# Reading an antibody interface, one edit at a time

The starting design is an antibody Fv modelled against the strands and loops of a mobile element protein from Nonomuraea.

Target sequence: MGINVELLRHEPPARPLAKGKRQERPVFTVLEQVIDWDGLLPQLLGRVYNSGRTPTIDRIDPHGYVIFDEAQVRSLLVELPQLAKVAHEESEQQMVRELQRLSTACLATPGLQLCFNGD

Starting design: VH: EVQLVESGGGLVKPGGSLRLSCAASGFTISTSVMHWVRQTPEKRLEWVATITPGRDNTYFPDSVKGRFTISRDNAKNSLYLQMNSLRAEDTAVYYCARQNSYSTLLNRPDKFVWGQGTTVTVSS VL: DIVMTQTPLSLSVTPGQPASISCKSSQRVNRPTGLSYLNWYLQKPGQSPQLLIYYASNRYSGVPDRFSGSGSGTDFTLKISRVEAEDVGVYYCMQDKKFPFTFGGGTKVEIK

Folding the sequences together gives this model.
Amino acid sequence: MGINVELLRHEPPARPLAKGKRQERPVFTVLEQVIDWDGLLPQLLGRVYNSGRTPTIDRIDPHGYVIFDEAQVRSLLVELPQLAKVAHEESEQQMVRELQRLSTACLATPGLQLCFNGD
Amino acid sequence: EVQLVESGGGLVKPGGSLRLSCAASGFTISTSVMHWVRQTPEKRLEWVATITPGRDNTYFPDSVKGRFTISRDNAKNSLYLQMNSLRAEDTAVYYCARQNSYSTLLNRPDKFVWGQGTTVTVSS
Amino acid sequence: DIVMTQTPLSLSVTPGQPASISCKSSQRVNRPTGLSYLNWYLQKPGQSPQLLIYYASNRYSGVPDRFSGSGSGTDFTLKISRVEAEDVGVYYCMQDKKFPFTFGGGTKVEIK
């Protein structure tokens, strides 16, 4: 299993923070998800890592996470053709198409974010 | 309507073989992650196999690895479990189950759809 | 393997009263964001298991809001705010964070 890709919407707290309560991370609703069952995305990322052409893609951590805002998703979308060039199998090409679809969906609605949630 | 119908269960002696079938309707099996899950007489649920779309990679727990094979026939929209070298502990109701690989929370009407099950009894 | 431990093994509940089921995993079932790959299923008598909760706290389509899930990491809880006759059955937690996928031993819920 590899890196899951998630389209997020920020949610306000379900109830107001009580005095003395610790502040947790922002709560997100996962609107869409691509599950990387076969670990295709780490393999693809490795093929372009440090190429000089994919600085946004290079920020994706297979063992951590990153959440991209609108500007970063725009940069990601510009870089995705470089990932497509190294996608040799149909399943790899489908993964890149799903990334393009999620990035486009993220930009179509203000306030959405795109998360790469590693293993 | 999404449906999964298992068949091929029965009584078999230890060391025997059995092939289970799962006929899918209402969706295309080739684009789904498909599982086999079994329920023992003690009502424990155990995952026993997964096949992923595209590459048809397969995954098994150690308890059945090397003895069980999962496959699908896209033309028949059917999933199969080949069970070899059966043991008494393989006695269970076997369910096939679907999981959508490219599901969204807004469009997830069919996540984790389970069939009705087919019974396998391994007994001398 | 990740061992899933459910408690109690059974509950006998007066109709309209709350019920609470615990599920503990031997390892964390979350990914780095904290998203927990923990699901809850209900198997009603004579039926196949059906999904109630996914990602620890999200109700599946058509599940009544009297069902709620909570927890993170290794400790999870399913609550039924007011148990109804249709809620009778066996409840299972399940992790799908990593292979092999594993289920809890089940909690039988009955009406007094």

Every structure here is computed, and each edit's effect is inferred from those predictions rather than measured. Numbering runs sequentially along each chain, and binder residues are marked VH or VL.

Target W37 sits among VH V33, H35, T52 and Q99 and VL F99 and F101. CDR-H2 hydrogen-bonds to neighbouring target D38, while CDR-L1 lies across target E6, Y65 and N117. Each design is compared with the parent, the best design so far.

## The CDR-H3 edge and CDR-H2

We begin with L to R at VH position 105, where the CDR-H3 leucine only grazes target L31. What this does to predicted binding is leave it about as it is. The arginine lies against target E32 but also near target R101, so attraction and repulsion may cancel. The parent stays.

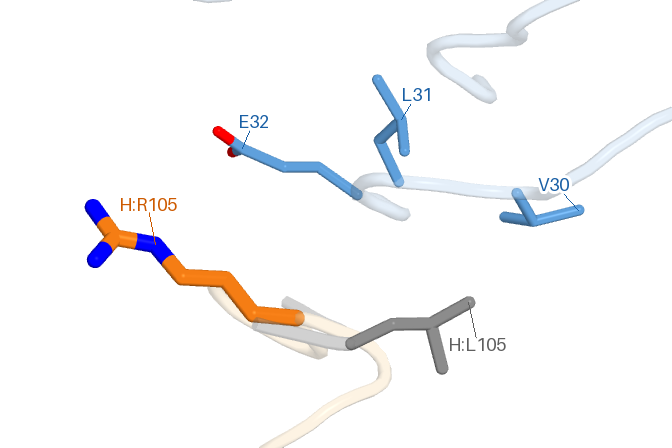
L (gray) to R (orange) at VH position 105, with target V30, L31 and E32 in blue. In every panel, a dashed line is a polar contact in that particular model; the discussion ignores those that don't recur across predictions.

Next comes T to N at VH position 52. This CDR-H2 threonine rests on target W37 and D38 and hydrogen-bonds to the latter. With the edit, the Fv is expected to bind far worse, so threonine stays. No reliable pose emerges; the longer amide may not fit where the compact hydroxyl does.

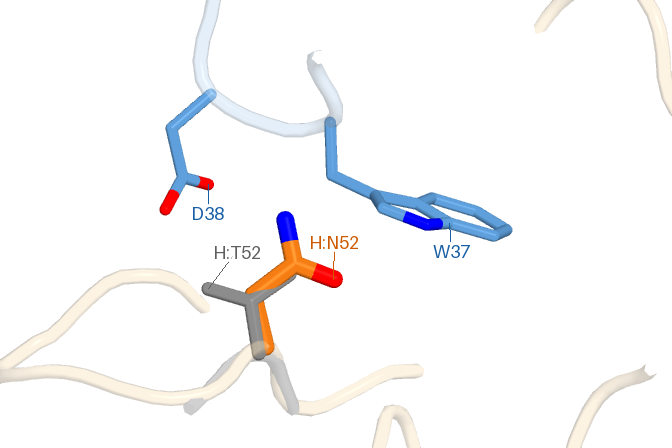
T to N at VH position 52, overlaid on the parent's pose beside target W37 and D38.

R to W at VH position 55 replaces an arginine that touches target L40 and forms salt bridges with target E89 and E92. In predicted binding, the variant is about unchanged, and it is set aside. Tryptophan lies against target E89 and S91 and hydrogen-bonds to S91, perhaps compensating for the lost charge pairing.

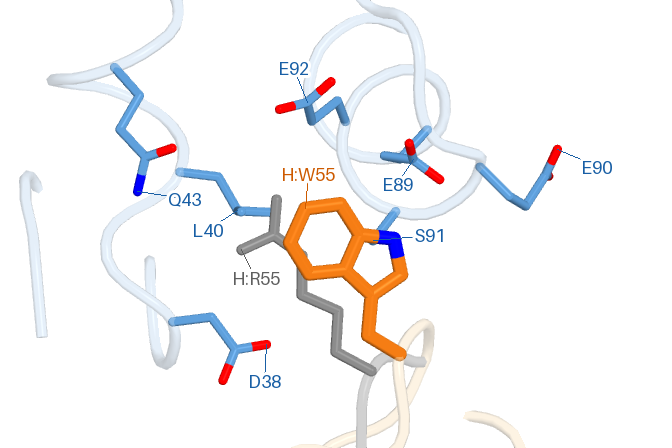
R to W at VH position 55, with target L40, E89, S91 and E92.

T to Y at VH position 52 puts an aromatic ring where threonine meets target W37 and D38. The predicted consequence for complex formation is a large loss, and the parent stands. The pose is uncertain, but tyrosine probably needs too much room and holds its hydroxyl too far out.

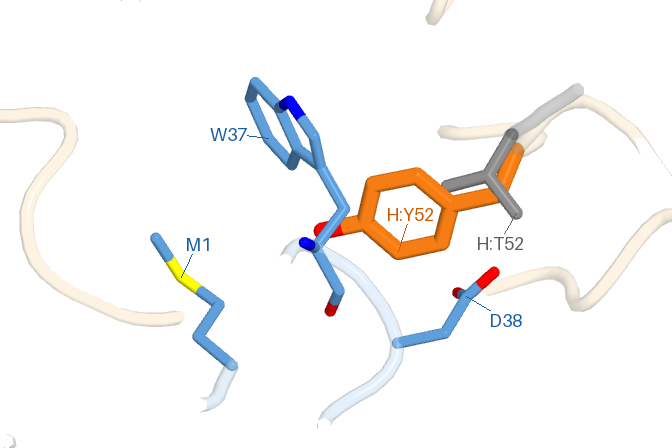
T to Y at VH position 52, overlaid on the parent's pose beside target M1, W37 and D38.

## CDR-L1 and the target's W37 loop

L to K at VL position 35 changes a CDR-L1 leucine resting against target E6. Its effect is to leave predicted binding much the same, so leucine stays. Lysine makes a salt bridge with E6, which may only repay the cost of drawing water away from the charges.

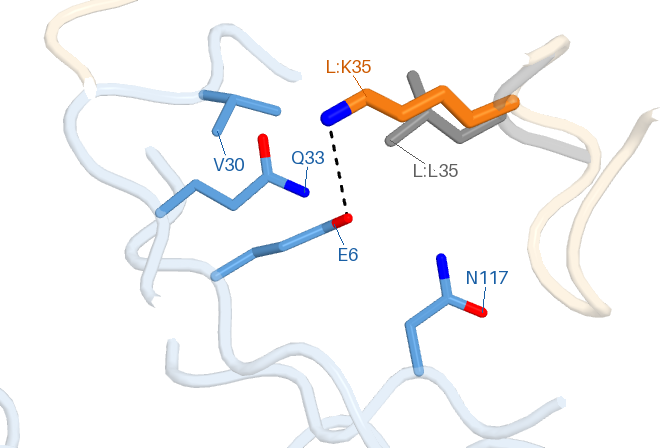
L to K at VL position 35, with target E6, V30, Q33 and N117.

T to R at VH position 52 trades the threonine touching target W37 and D38 for a long, positive side chain. If this edit is made, the Fv is predicted to bind far worse, so it is dropped. The complex cannot be placed with confidence; crowding plausibly outweighs any attraction to D38.

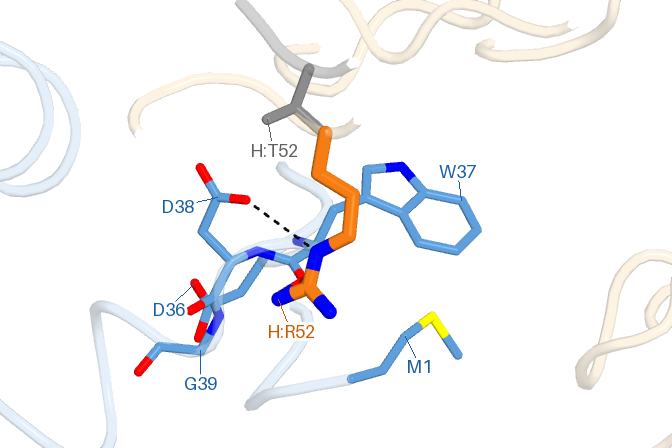
T to R at VH position 52, with target D36, W37 and D38.

T replaces V in the next design: V to T at VH position 33, where CDR-H1 leans on target W37. Binding-wise, the variant is predicted to be impaired, and valine stays. There is no dependable pose, but the side chains are similarly shaped, suggesting that a hydroxyl suits this ring contact less than a methyl does.

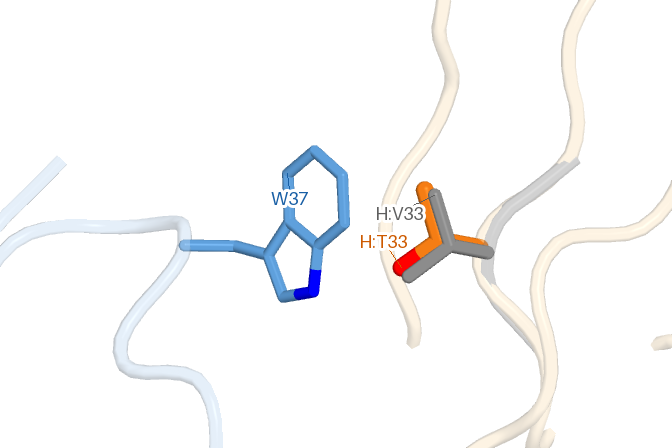
V to T at VH position 33, overlaid on the parent's pose beside target W37.

N to K at VH position 57 alters a CDR-H2 asparagine that touches and hydrogen-bonds to target D38. The computed consequence is a gain in binding, and this design becomes the parent. Lysine reaches the backbone of D38, while the backbones of VH G54 and R55 gain hydrogen bonds to that aspartate and VH Y59 loses its own. The benefit may come from this rearranged grip.

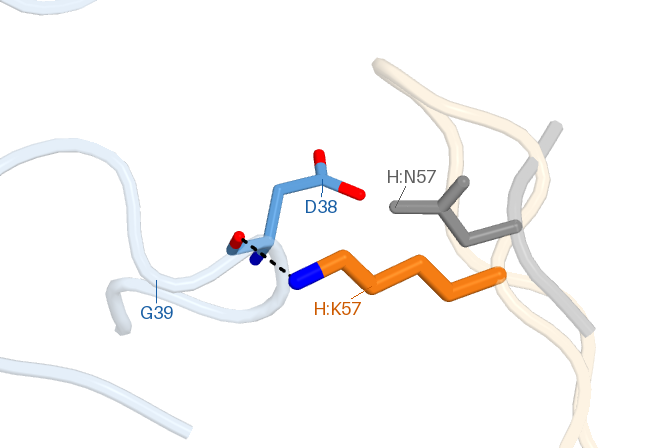
N to K at VH position 57, with target D38 and G39.

V to L at VH position 33 enlarges the side chain against target W37. What this does to predicted binding is weaken it, so valine remains. Leucine still touches W37, and the contacts alone do not explain the loss. Alongside the threonine result, it suggests that both size and nonpolar character matter.

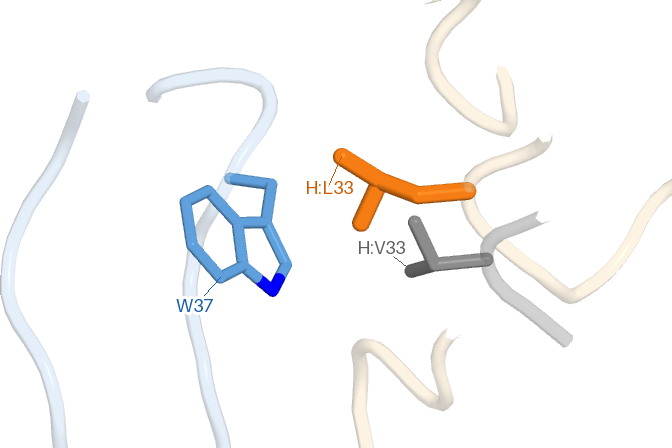
V to L at VH position 33, with target W37.

We return to L to K at VL position 35, whose leucine rests on target V30 in the current parent. With this edit, the Fv is expected to bind far worse, and leucine is kept. No trustworthy pose results. A charge tolerated beside acidic target E6 may be costly beside nonpolar V30, so an edit's effect can depend on its parent.

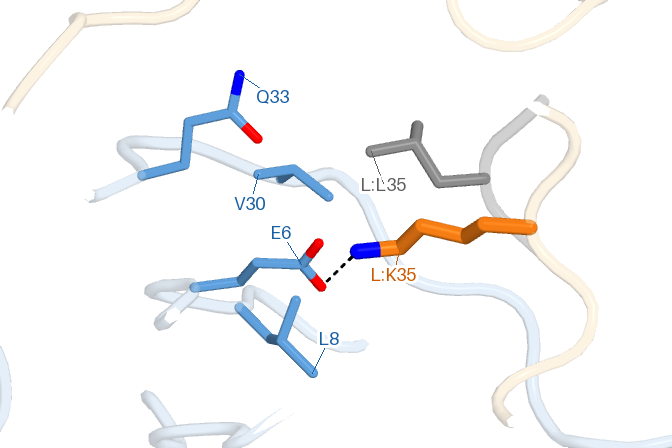
L to K at VL position 35, with target E6, L8, V30 and Q33.

## CDR-H2 around target D38

R to H at VH position 55 shortens a residue that now contacts target D38, L40 and Q43 and pairs with target E89 and E92. Modelled binding is impaired, so arginine stays. Histidine only brushes target E89 and S91, and VH G54 and K57 lose their hydrogen bonds to D38. Unlike tryptophan in the earlier parent, it seems to offer little in exchange.

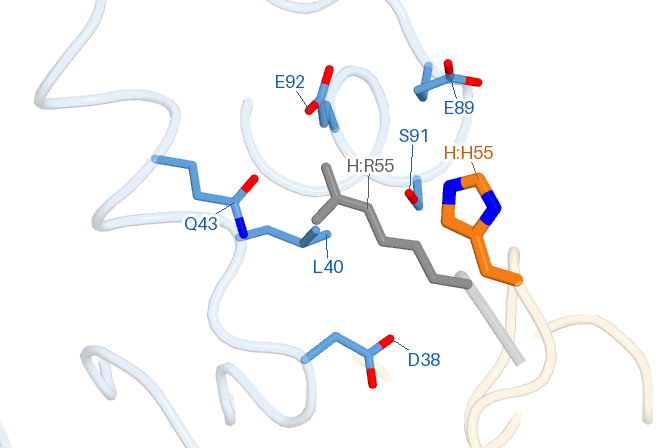
R to H at VH position 55, with target D38, Q43, E89, S91 and E92.

Y to D at VH position 59 replaces a tyrosine in glancing contact with target W37. The predicted consequence for the complex is a loss, and the parent is retained. Aspartate finds no lasting partner, and CDR-L1 loses hydrogen bonds to target E6 and Q33. Negative charge near target D38 may unsettle the fit.

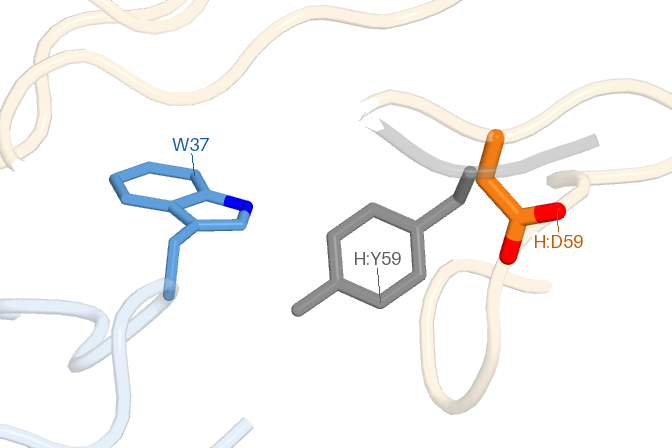
Y to D at VH position 59, with target W37.

G to A at VH position 54 adds a methyl to a residue whose backbone hydrogen-bonds to target D38. Its effect on predicted binding is to strengthen it, making this design the parent. Alanine keeps the bond and also nestles against D38, probably filling a small gap.

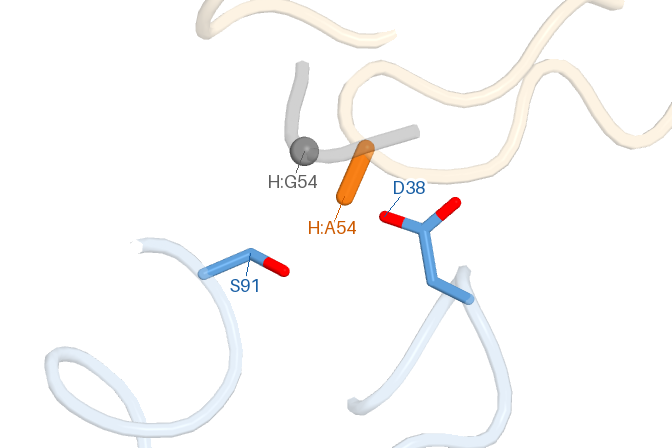
G to A at VH position 54, with target D38 and S91.

## Along the target strand to W37

S to V at VH position 101 changes a CDR-H3 residue bonded backbone to backbone with target I35. Binding-wise, the variant is predicted to be about unchanged, so serine stays. Valine keeps the bond and adds contact with target W37; apparently the backbone matters more here than the side chain.

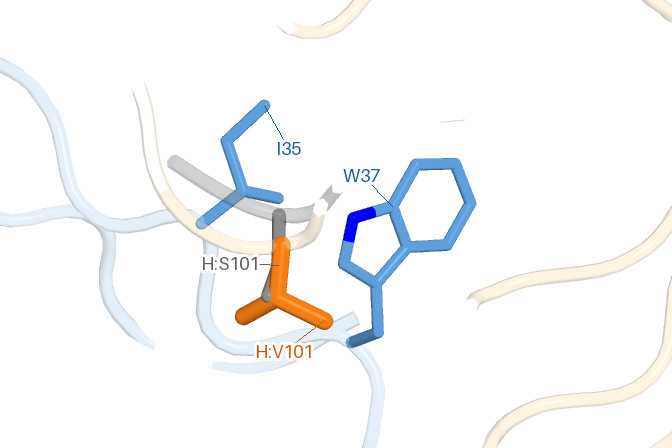
S to V at VH position 101, with target I35 and W37.

L to I at VH position 105 moves the branch point of a residue now sharing a backbone hydrogen bond with target L31. With this edit, the Fv is expected to bind better, and the design becomes the parent. Isoleucine keeps the bond and settles against target V30 and L31, while VH T104 meets target E32. Branching near the backbone favors extended chains, which may suit this strand pairing.

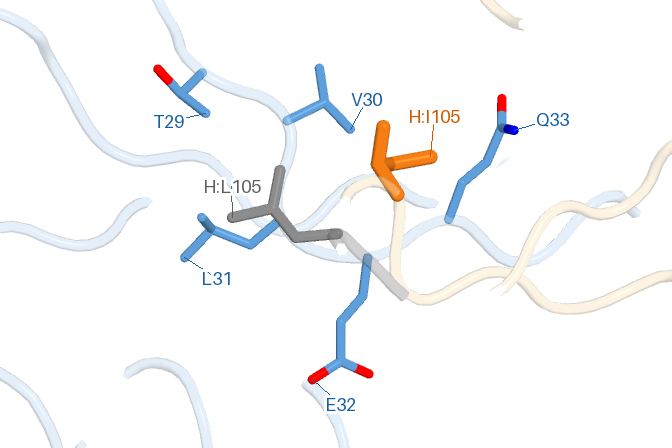
L to I at VH position 105, with target V30, L31 and E32.

T to A at VH position 52 trims the threonine that touches target W37 and hydrogen-bonds to target D38. The computed consequence is a loss of binding, so threonine stays. Alanine touches both residues but lacks the hydroxyl, and VH K57 loses its bond to D38 too. Being small is apparently not enough.

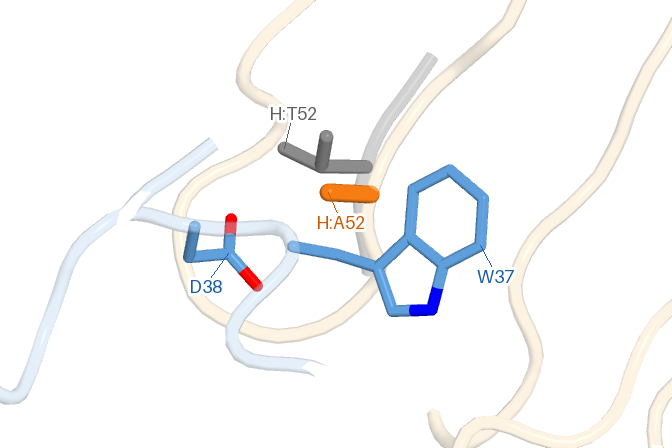
T to A at VH position 52, with target W37 and D38.

## The whole interface

The best design carries three VH edits: G to A at position 54, N to K at position 57 and L to I at position 105. Its pose is confidently modelled, and it is predicted to bind far better than the start.

Final design: VH: EVQLVESGGGLVKPGGSLRLSCAASGFTISTSVMHWVRQTPEKRLEWVATITPARDKTYFPDSVKGRFTISRDNAKNSLYLQMNSLRAEDTAVYYCARQNSYSTILNRPDKFVWGQGTTVTVSS VL: DIVMTQTPLSLSVTPGQPASISCKSSQRVNRPTGLSYLNWYLQKPGQSPQLLIYYASNRYSGVPDRFSGSGSGTDFTLKISRVEAEDVGVYYCMQDKKFPFTFGGGTKVEIK

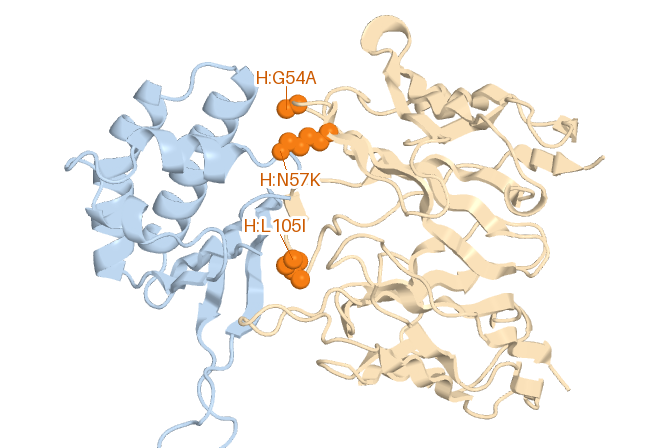
The final complex, with the target pale blue, the binder pale orange and the changed side chains as orange spheres.

The predictions favor a close fit around target W37 and D38. For W37, that means a compact, nonpolar valine at VH 33, with VL F99 and F101 alongside. For D38, it means threonine's small hydroxyl-bearing side chain at VH 52, alanine at VH 54 and lysine at VH 57, while VH R55 reaches nearby target glutamates. Along the target strand, they favor backbone pairing with CDR-H3 and nonpolar cover for target V30 from VH I105 and VL L35.

They disfavor enlarging VH 52 or removing its hydroxyl, adding bulk or polarity at VH 33, histidine at VH 55, aspartate at VH 59, and lysine at VL 35 once that position faces target V30.